Side-chain swaps in a minibinder against an AraC-type domain

The target was an AraC-type arabinose-binding/dimerisation domain-containing protein from Coprobacillaceae, possibly represented here by a single domain. Its site was a largely hydrophobic patch of β-strands and adjoining loops.

Target sequence: MIQSFDLYSKNPNLNTDFPILILDVNHDYCIPKRSHFHELHWHDEIQIIYVLKGHITVSTLQQNITVHEKQAIFINSKVLHIIKDSVHGHYRTYLIPLNCLLF

Starting binder sequence: MARRRRRRALGGYVVFRPSKAARKRLLAALESADNPEEAARRIYREVAFELVDDEIMVVVFQLAED

In silico complex, binder last:
């Protein structure tokens, strides 16, 4: 059984010359605008989050990790996760497709 | 379930396990991110090289240390 399809988050950039999705999130305002980015979800891309200011908490089924200012975290492909305690944080997230990395 | 210590790649998943040097390069790219697209291109090059090994199952890592 795969993860629930209702929790799947699709990368809109997959068919472009630059397939990496970059989100800048400050006080839960996401640029570019995107729904559900901070809710429990999974995706095919790996994810790297860098915290510019404040902190966030990343929770998976097995781990609960607070990422502090000037720290980064890696979330592997298809890992269910949620970002919490982020309302006062400023972070950037990079969603990088694995299939593009096999060259 | 993947409780056994064998290879955990199913269906071509790639597990990212960066060396200490790769983590430092990744953090430097993230910290220089006045231009997020440039940072992403640097991350892409660094991560792509480290991710061609697809033998290990998914985990969450904290990449930076205080």
């Amino acid at each position: 059984m795969i993860q629930s399809f209702d929790l799947y988050s699709k990368n809109p950039n997959l068919n472009t010359d630059f397939p990496i999705l970059i989100l800048d999130v400050n006080h839960d305002y996401c640029i570019p605008k995107r729904s559900h980015f901070h809710e429990l979800h999974w995706h095919d891309e790996i994810q790297i989050i860098y915290v510019l200011k404040g902190h966030i908490t990343v929770s998976t089924l097995q781990q609960n990790i607070t990422v502090h200012e000037k720290q980064a975290i890696f979330i592997n492909s298809k890992v269910l996760h949620i970002i919490k305690d982020s309302v006062h944080g400023h972070y950037r997230t990079y969603l990088i497709p694995l299939n593009c990395l096999l060259f | 379930m993947a409780r056994r210590r064998r290879r955990r790649a199913l269906g071509g998943y790639v597990v990212f396990r960066p060396s200490k040097a790769a983590r430092k390069r990744l953090l430097a790219a993230l910290e220089s991110a006045d231009n997020p697209e440039e940072a992403a291109r640097r991350i892409y090059r660094e991560v792509a090289f480290e991710l061609v090994d697809d033998e290990i199952m998914v985990v969450v890592f904290q990449l930076a240390e205080d």

The 66-residue binder initially laid two helices against this patch and paired a strand with the target's backbone at Ala72 and Phe74. All structures and binding effects below were computed predictions, and none was measured. Every swap was made in the binder, each round starting from the best design so far.

Round 1. A40N and F61Y were made together. Ala40, in the second helix, had rested on the target's Ile20, Ile22 and Tyr94, while Phe61, in the strand, had packed against and paired with target Phe74. Compared with the starting design, predicted binding was weaker. No reliable pose emerged. Both swaps brought polar groups to hydrophobic contacts, and either could have been responsible.

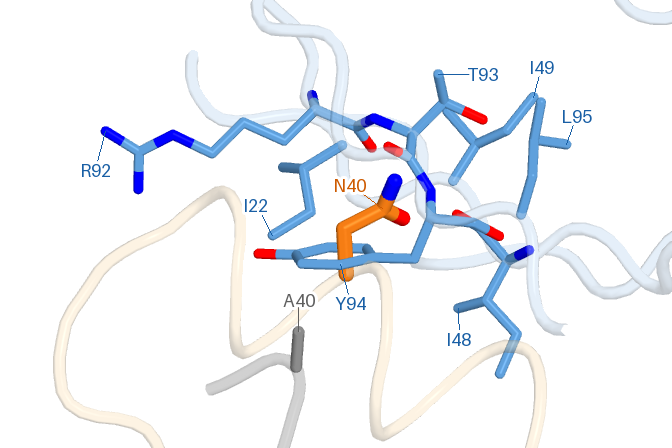
A40N laid onto the earlier pose near target Ile22, Ile48 and Tyr94, with the old side chain gray, the new one orange and target residues blue. These views use one predicted model apiece and draw its polar contacts as dashes; the description keeps to bonds found in a majority of the models.

Round 2. Y44D replaced a second-helix tyrosine that had packed against the target's Ile96 and Phe103 and hydrogen-bonded to the backbone of its Cys100. The swap was predicted to hurt binding. The binder could not be placed with confidence, probably because a short, charged aspartate could not cover the nonpolar surface as the ring had.

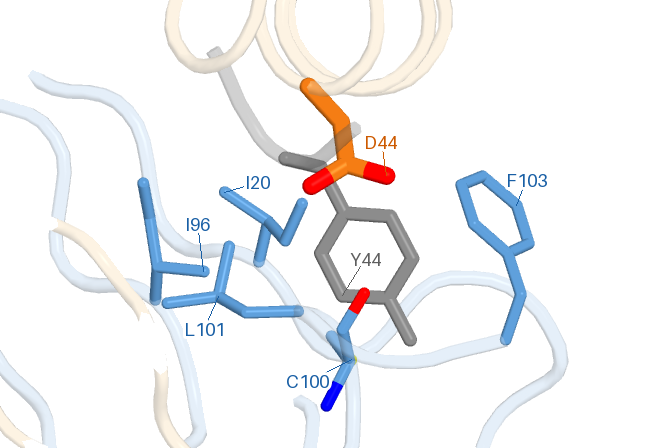
Y44D with target Ile96, Cys100 and Phe103.

Round 3. A40R put a long, charged side chain where alanine had met the target's Ile20, Ile22 and Tyr94. For predicted binding, this was harmful. The pose became uncertain, suggesting that this hydrophobic spot lacked room for arginine or could not accommodate its charge.

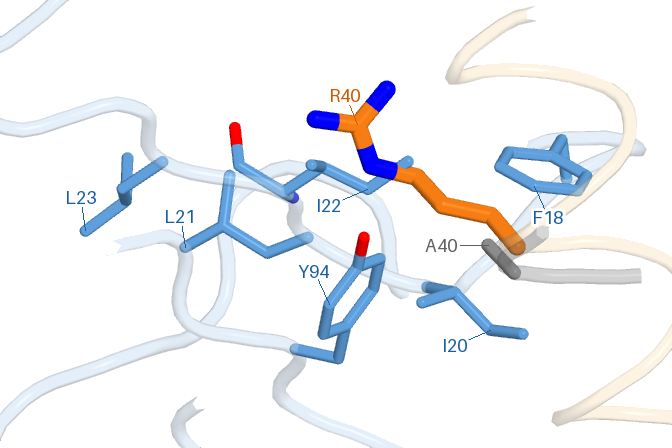
A40R laid onto the earlier pose near target Ile20, Ile22 and Tyr94.

Round 4. Y13P altered a loop residue with no consistent target contact. The model expected binding to rise sharply, and this became the best design so far. Pro13 made no consistent contact either, but the pose shifted. Binder Leu27 now packed on target Tyr50, and binder Glu31 gained a hydrogen bond to that tyrosine and a salt bridge to target Lys70. Binder Leu30 left target Ile48, and binder Ala40 left target Ile22 and Tyr94. Proline restricts the backbone and may have favored this arrangement indirectly.

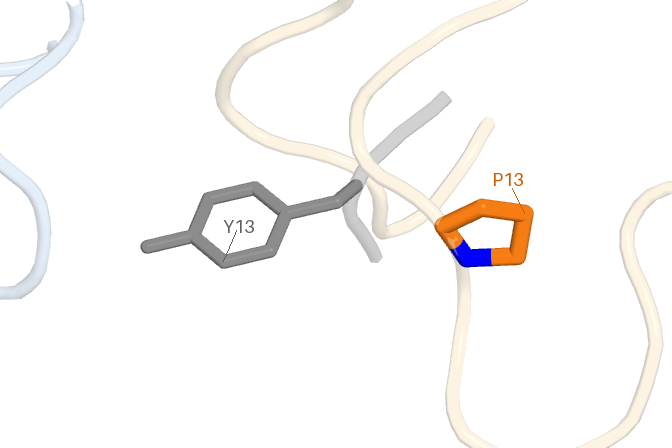
Y13P with the old binder laid onto the new pose, no target residue being close enough to draw.

Round 5. A48I was combined with V58S. Ala48, in the second helix, had only grazed target Ile46, whereas the strand residue Val58 had packed against target Ile65 and Ile73. Against the best design so far, modelled binding was much weaker. No dependable pose was found. Serine may have removed both hydrophobic contact and strand preference, although crowding by the new isoleucine could not be excluded.

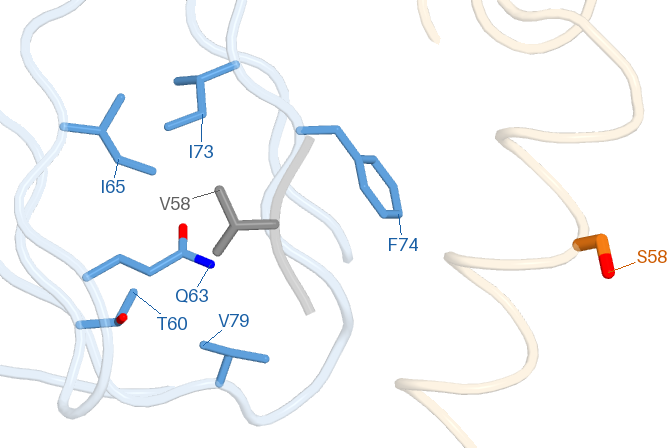
V58S laid onto the earlier pose near target Ile65, Ile73 and Val79.

Round 6. L30I and V59L exchanged aliphatic side chains. Leu30, in the first helix, had packed on the target's Tyr50 and Tyr94 and made a backbone hydrogen bond to its Arg92. Val59 had paired with and packed against target Phe74. Together the swaps were predicted to hurt binding badly. The complex could not be modelled confidently. Branching at the β-carbon generally suits strands better than helices, so adding it at 30 and removing it at 59 may both have been unfavorable.

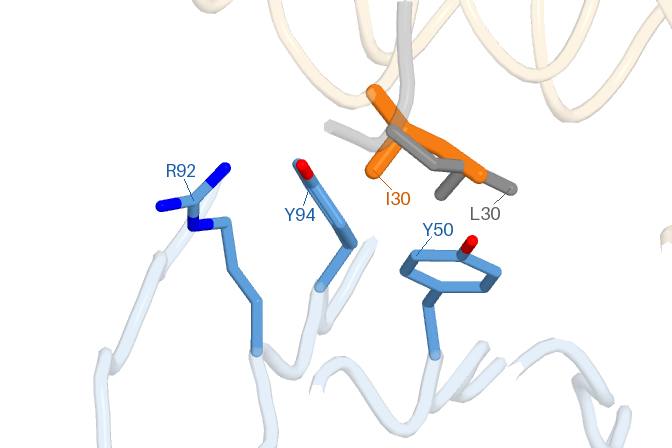
L30I with target Tyr50, Arg92 and Tyr94.

Round 7. A33G and A64L changed two loop alanines, the first without a stable target contact and the second just brushing target Lys70. In the prediction, the pair was harmful to binding. Gly33 grazed target Arg92 and Leu64 packed on Lys70. Binder Asp53 gained a backbone hydrogen bond to target Asn76, and binder Phe61 packed on target Phe74, but binder Leu63 lost its backbone pairing with Lys70. That loss, or glycine's flexibility, may have outweighed the gains.

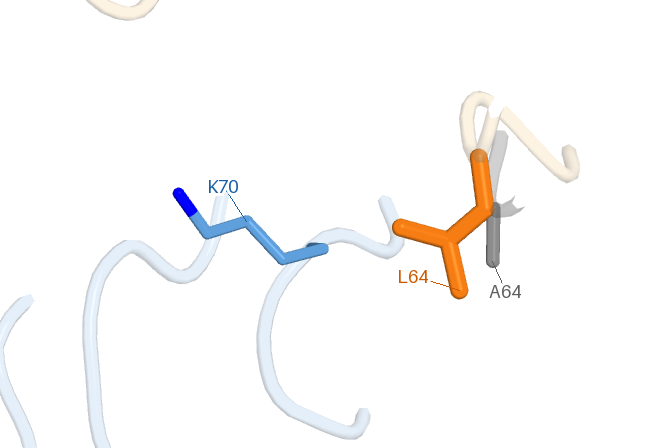
A64L with target Lys70.

Round 8. L27V shortened a first-helix residue that had packed on target Tyr50, and A40L enlarged one that had touched target Ile20. The model expected binding to fall steeply. It gave no trustworthy pose. Valine may have fallen short of the tyrosine, or leucine may have crowded the second helix's contact.

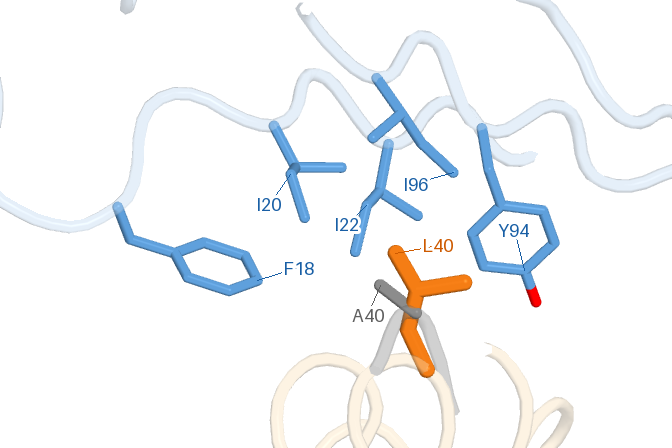
A40L with target Ile20, Ile22 and Tyr94.

Round 9. L30F was paired with R41Q. Leu30 had contacted the target's Tyr50, Tyr94 and Arg92, while Arg41, in the second helix, had no persistent contact in this pose. Relative to the best design so far, predicted binding was stronger, and both swaps were carried forward. Phe30 kept the leucine's contacts and also reached target Ile48 and Ala72, while Gln41 stayed clear of the target. Fuller packing by the ring was the likelier explanation, though neither swap was tested alone.

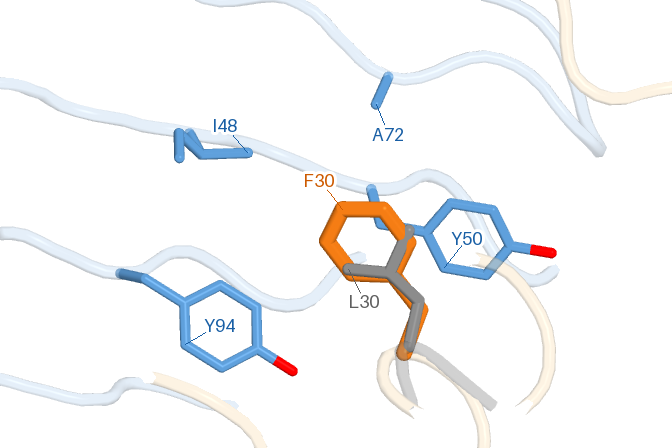
L30F with target Ile48, Tyr50, Ala72 and Tyr94.

Round 10. A40F and M57H came next. Ala40 had touched target Ile20 and, once again, Tyr94. The loop residue Met57 had packed on target Gln62 and Val79 and paired with the backbone of Asn76. The combination was predicted to hurt binding. Phe40 additionally reached target Ile48 and Ile96, and His57 traded packing on Gln62 for a hydrogen bond. However, binder Tyr44 lost target Ile96, and binder Val47 lost target Ile48 and Phe74. The bulky ring may have displaced its helical neighbors.

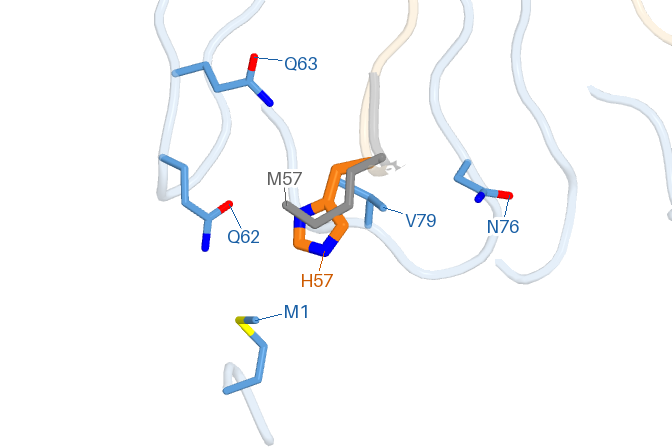
M57H with target Gln62, Asn76 and Val79.

Round 11. P13L was made with I43V. Pro13 had by now come to rest on target Ile65, and Ile43, in the second helix, had packed on target Ile48 and Tyr94. The effect on modelled binding was unfavorable. Leu13 added contact with target Gln63, to which binder Gly12 also hydrogen-bonded, but Val43 no longer reached Tyr94. Binder Tyr44 and Val47 lost target Ile96 and Ile48, respectively. Looser helix packing or a less constrained loop could have explained the decline.

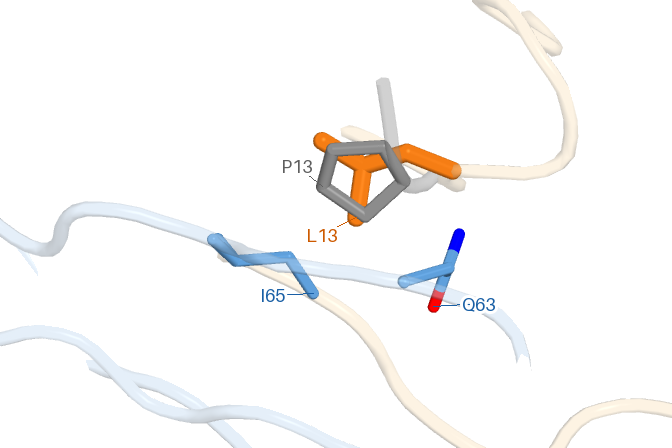
P13L with target Gln63 and Ile65.

Round 12. E37Y replaced a second-helix glutamate lying against target Phe18, and V59E replaced the strand valine paired with target Phe74. The model expected a large fall in binding. No convincing pose remained. A charge against Phe74, on a residue less suited to a strand, was a plausible cause, but the tyrosine's share was unknown.

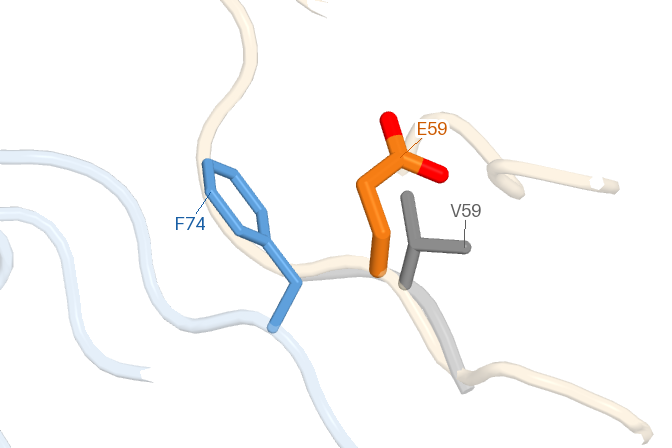
V59E with target Phe74.

Round 13. A40Q was combined with Y44D. Ala40 had contacted the target's Ile20 and Tyr94, and Tyr44 its Ile46, Ile96 and Leu101. Predicted binding was far weaker than for the best design so far. The binder's placement was unresolved. Both swaps made a hydrophobic helix face more polar, and Y44D alone had already been unfavorable in round 2.

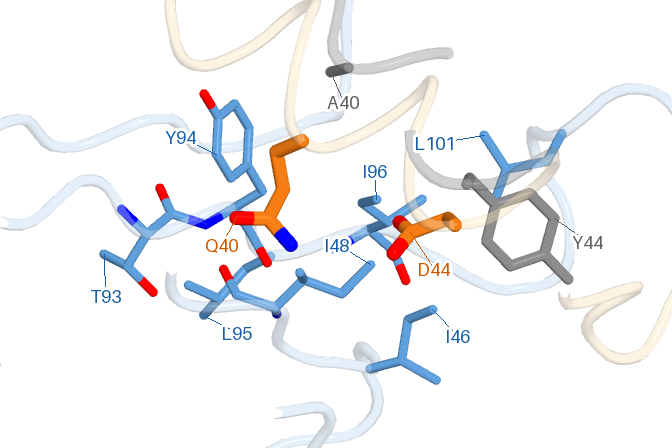
A40Q and Y44D laid onto the earlier pose near target Ile46, Tyr94, Ile96 and Leu101.

Round 14. E37Y and Y44D changed the residues that had met target Phe18 and the target's Ile46, Ile96 and Leu101, respectively. They were predicted to hurt binding severely. Again there was no reliable pose. A new ring at 37 apparently could not replace the one lost at 44, although its own effect remained undetermined.

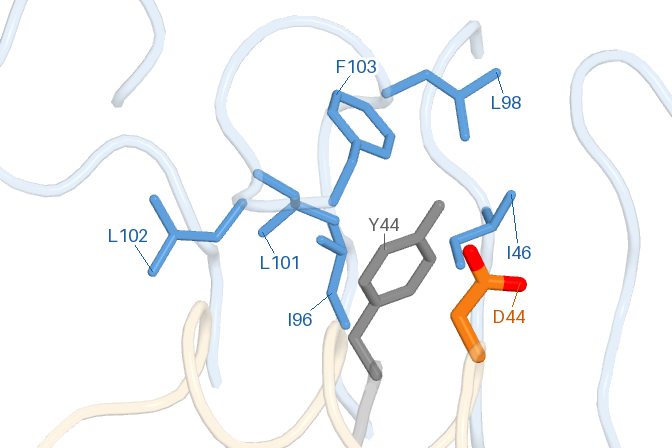
Y44D laid onto the earlier pose near target Ile46, Ile96 and Leu101.

Round 15. F30L accompanied M57Q. Phe30 had packed on the target's Ile48, Tyr50, Ala72 and Tyr94, and Met57 on its Gln62 and Val79. For computed binding, the pair was very harmful. Leu30 lost Ile48 and Ala72, and Gln57 lost Gln62, although both kept their backbone hydrogen bonds. This agreed with round 9 in suggesting a preference for phenylalanine at 30, but the glutamine may also have contributed.

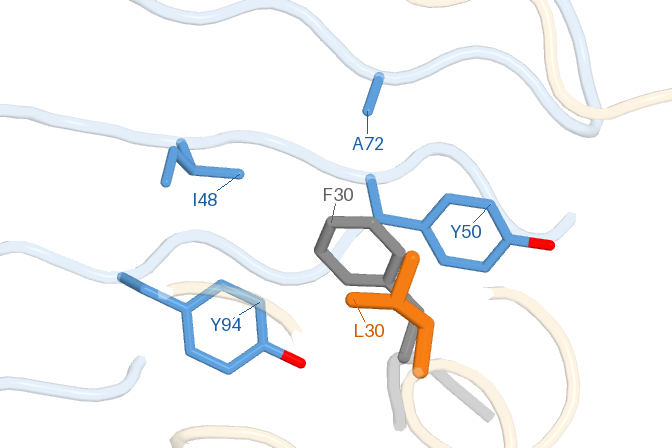
F30L with target Ile48, Tyr50, Ala72 and Tyr94.

Round 16. A33E and Q62E introduced two glutamates. Ala33 had made no lasting target contact, and the binder's strand residue Gln62 had only skimmed target Lys70 and Gln71. The model expected binding to rise, and both swaps were kept. Glu33 formed a salt bridge with target Arg92, and Glu62 hydrogen-bonded to Gln71. Either or both may have helped by matching polar groups beside the hydrophobic patch.

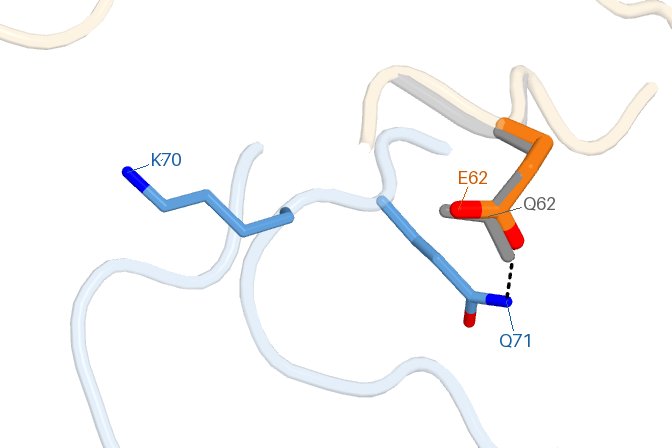
Q62E with target Lys70 and Gln71.

The round 16 design was the best overall, carrying Y13P, L30F, A33E, R41Q and Q62E. Its interface was modelled with confidence, and its predicted binding was far better than that of the starting design.

Final binder sequence: MARRRRRRALGGPVVFRPSKAARKRLLAAFESEDNPEEAAQRIYREVAFELVDDEIMVVVFELAED

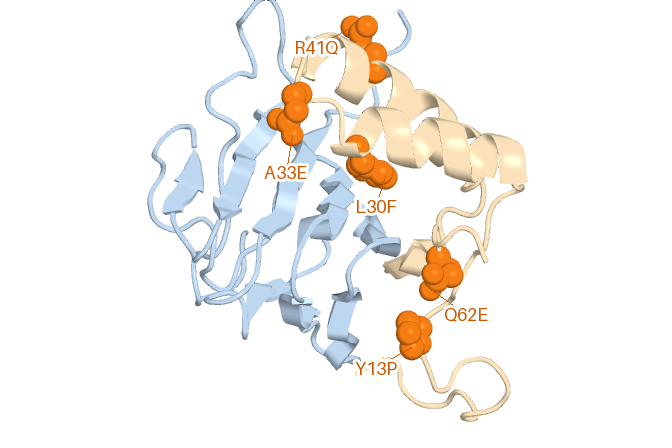
The final complex, with the target pale blue, the binder pale orange and side chains differing from the start shown as orange spheres.

The predictions favored a binder that covered the target's hydrophobic strands while pairing with their edge. On the first helix, this meant an aromatic residue at 30 against target Ile48, Tyr50, Ala72 and Tyr94, with Leu27 also on Tyr50. On the second, it meant a small Ala40 against target Ile20 and Tyr94, Ile43 against Ile48 and Tyr94, and a large Tyr44 against Ile46 and Ile96. Binder residues 57, 59, 61 and 63 paired with the backbone of target Asn76, Phe74, Ala72 and Lys70, with methionine preferred at 57 and valines at 58 and 59. Proline at 13 gave the clearest single gain, apparently through the pose, and binder glutamates at 31, 33 and 62 suited target Lys70, Arg92 and Gln71.

The predictions argued against enlarging binder position 40, placing aspartate at 44, shortening the helices' hydrophobic contacts, putting polar side chains at 58 or 59, and gaining contacts at the expense of existing packing or backbone pairing. Only Y13P, A40R and Y44D were tested alone, so the other preferences remained inferences from paired swaps and modelled contacts.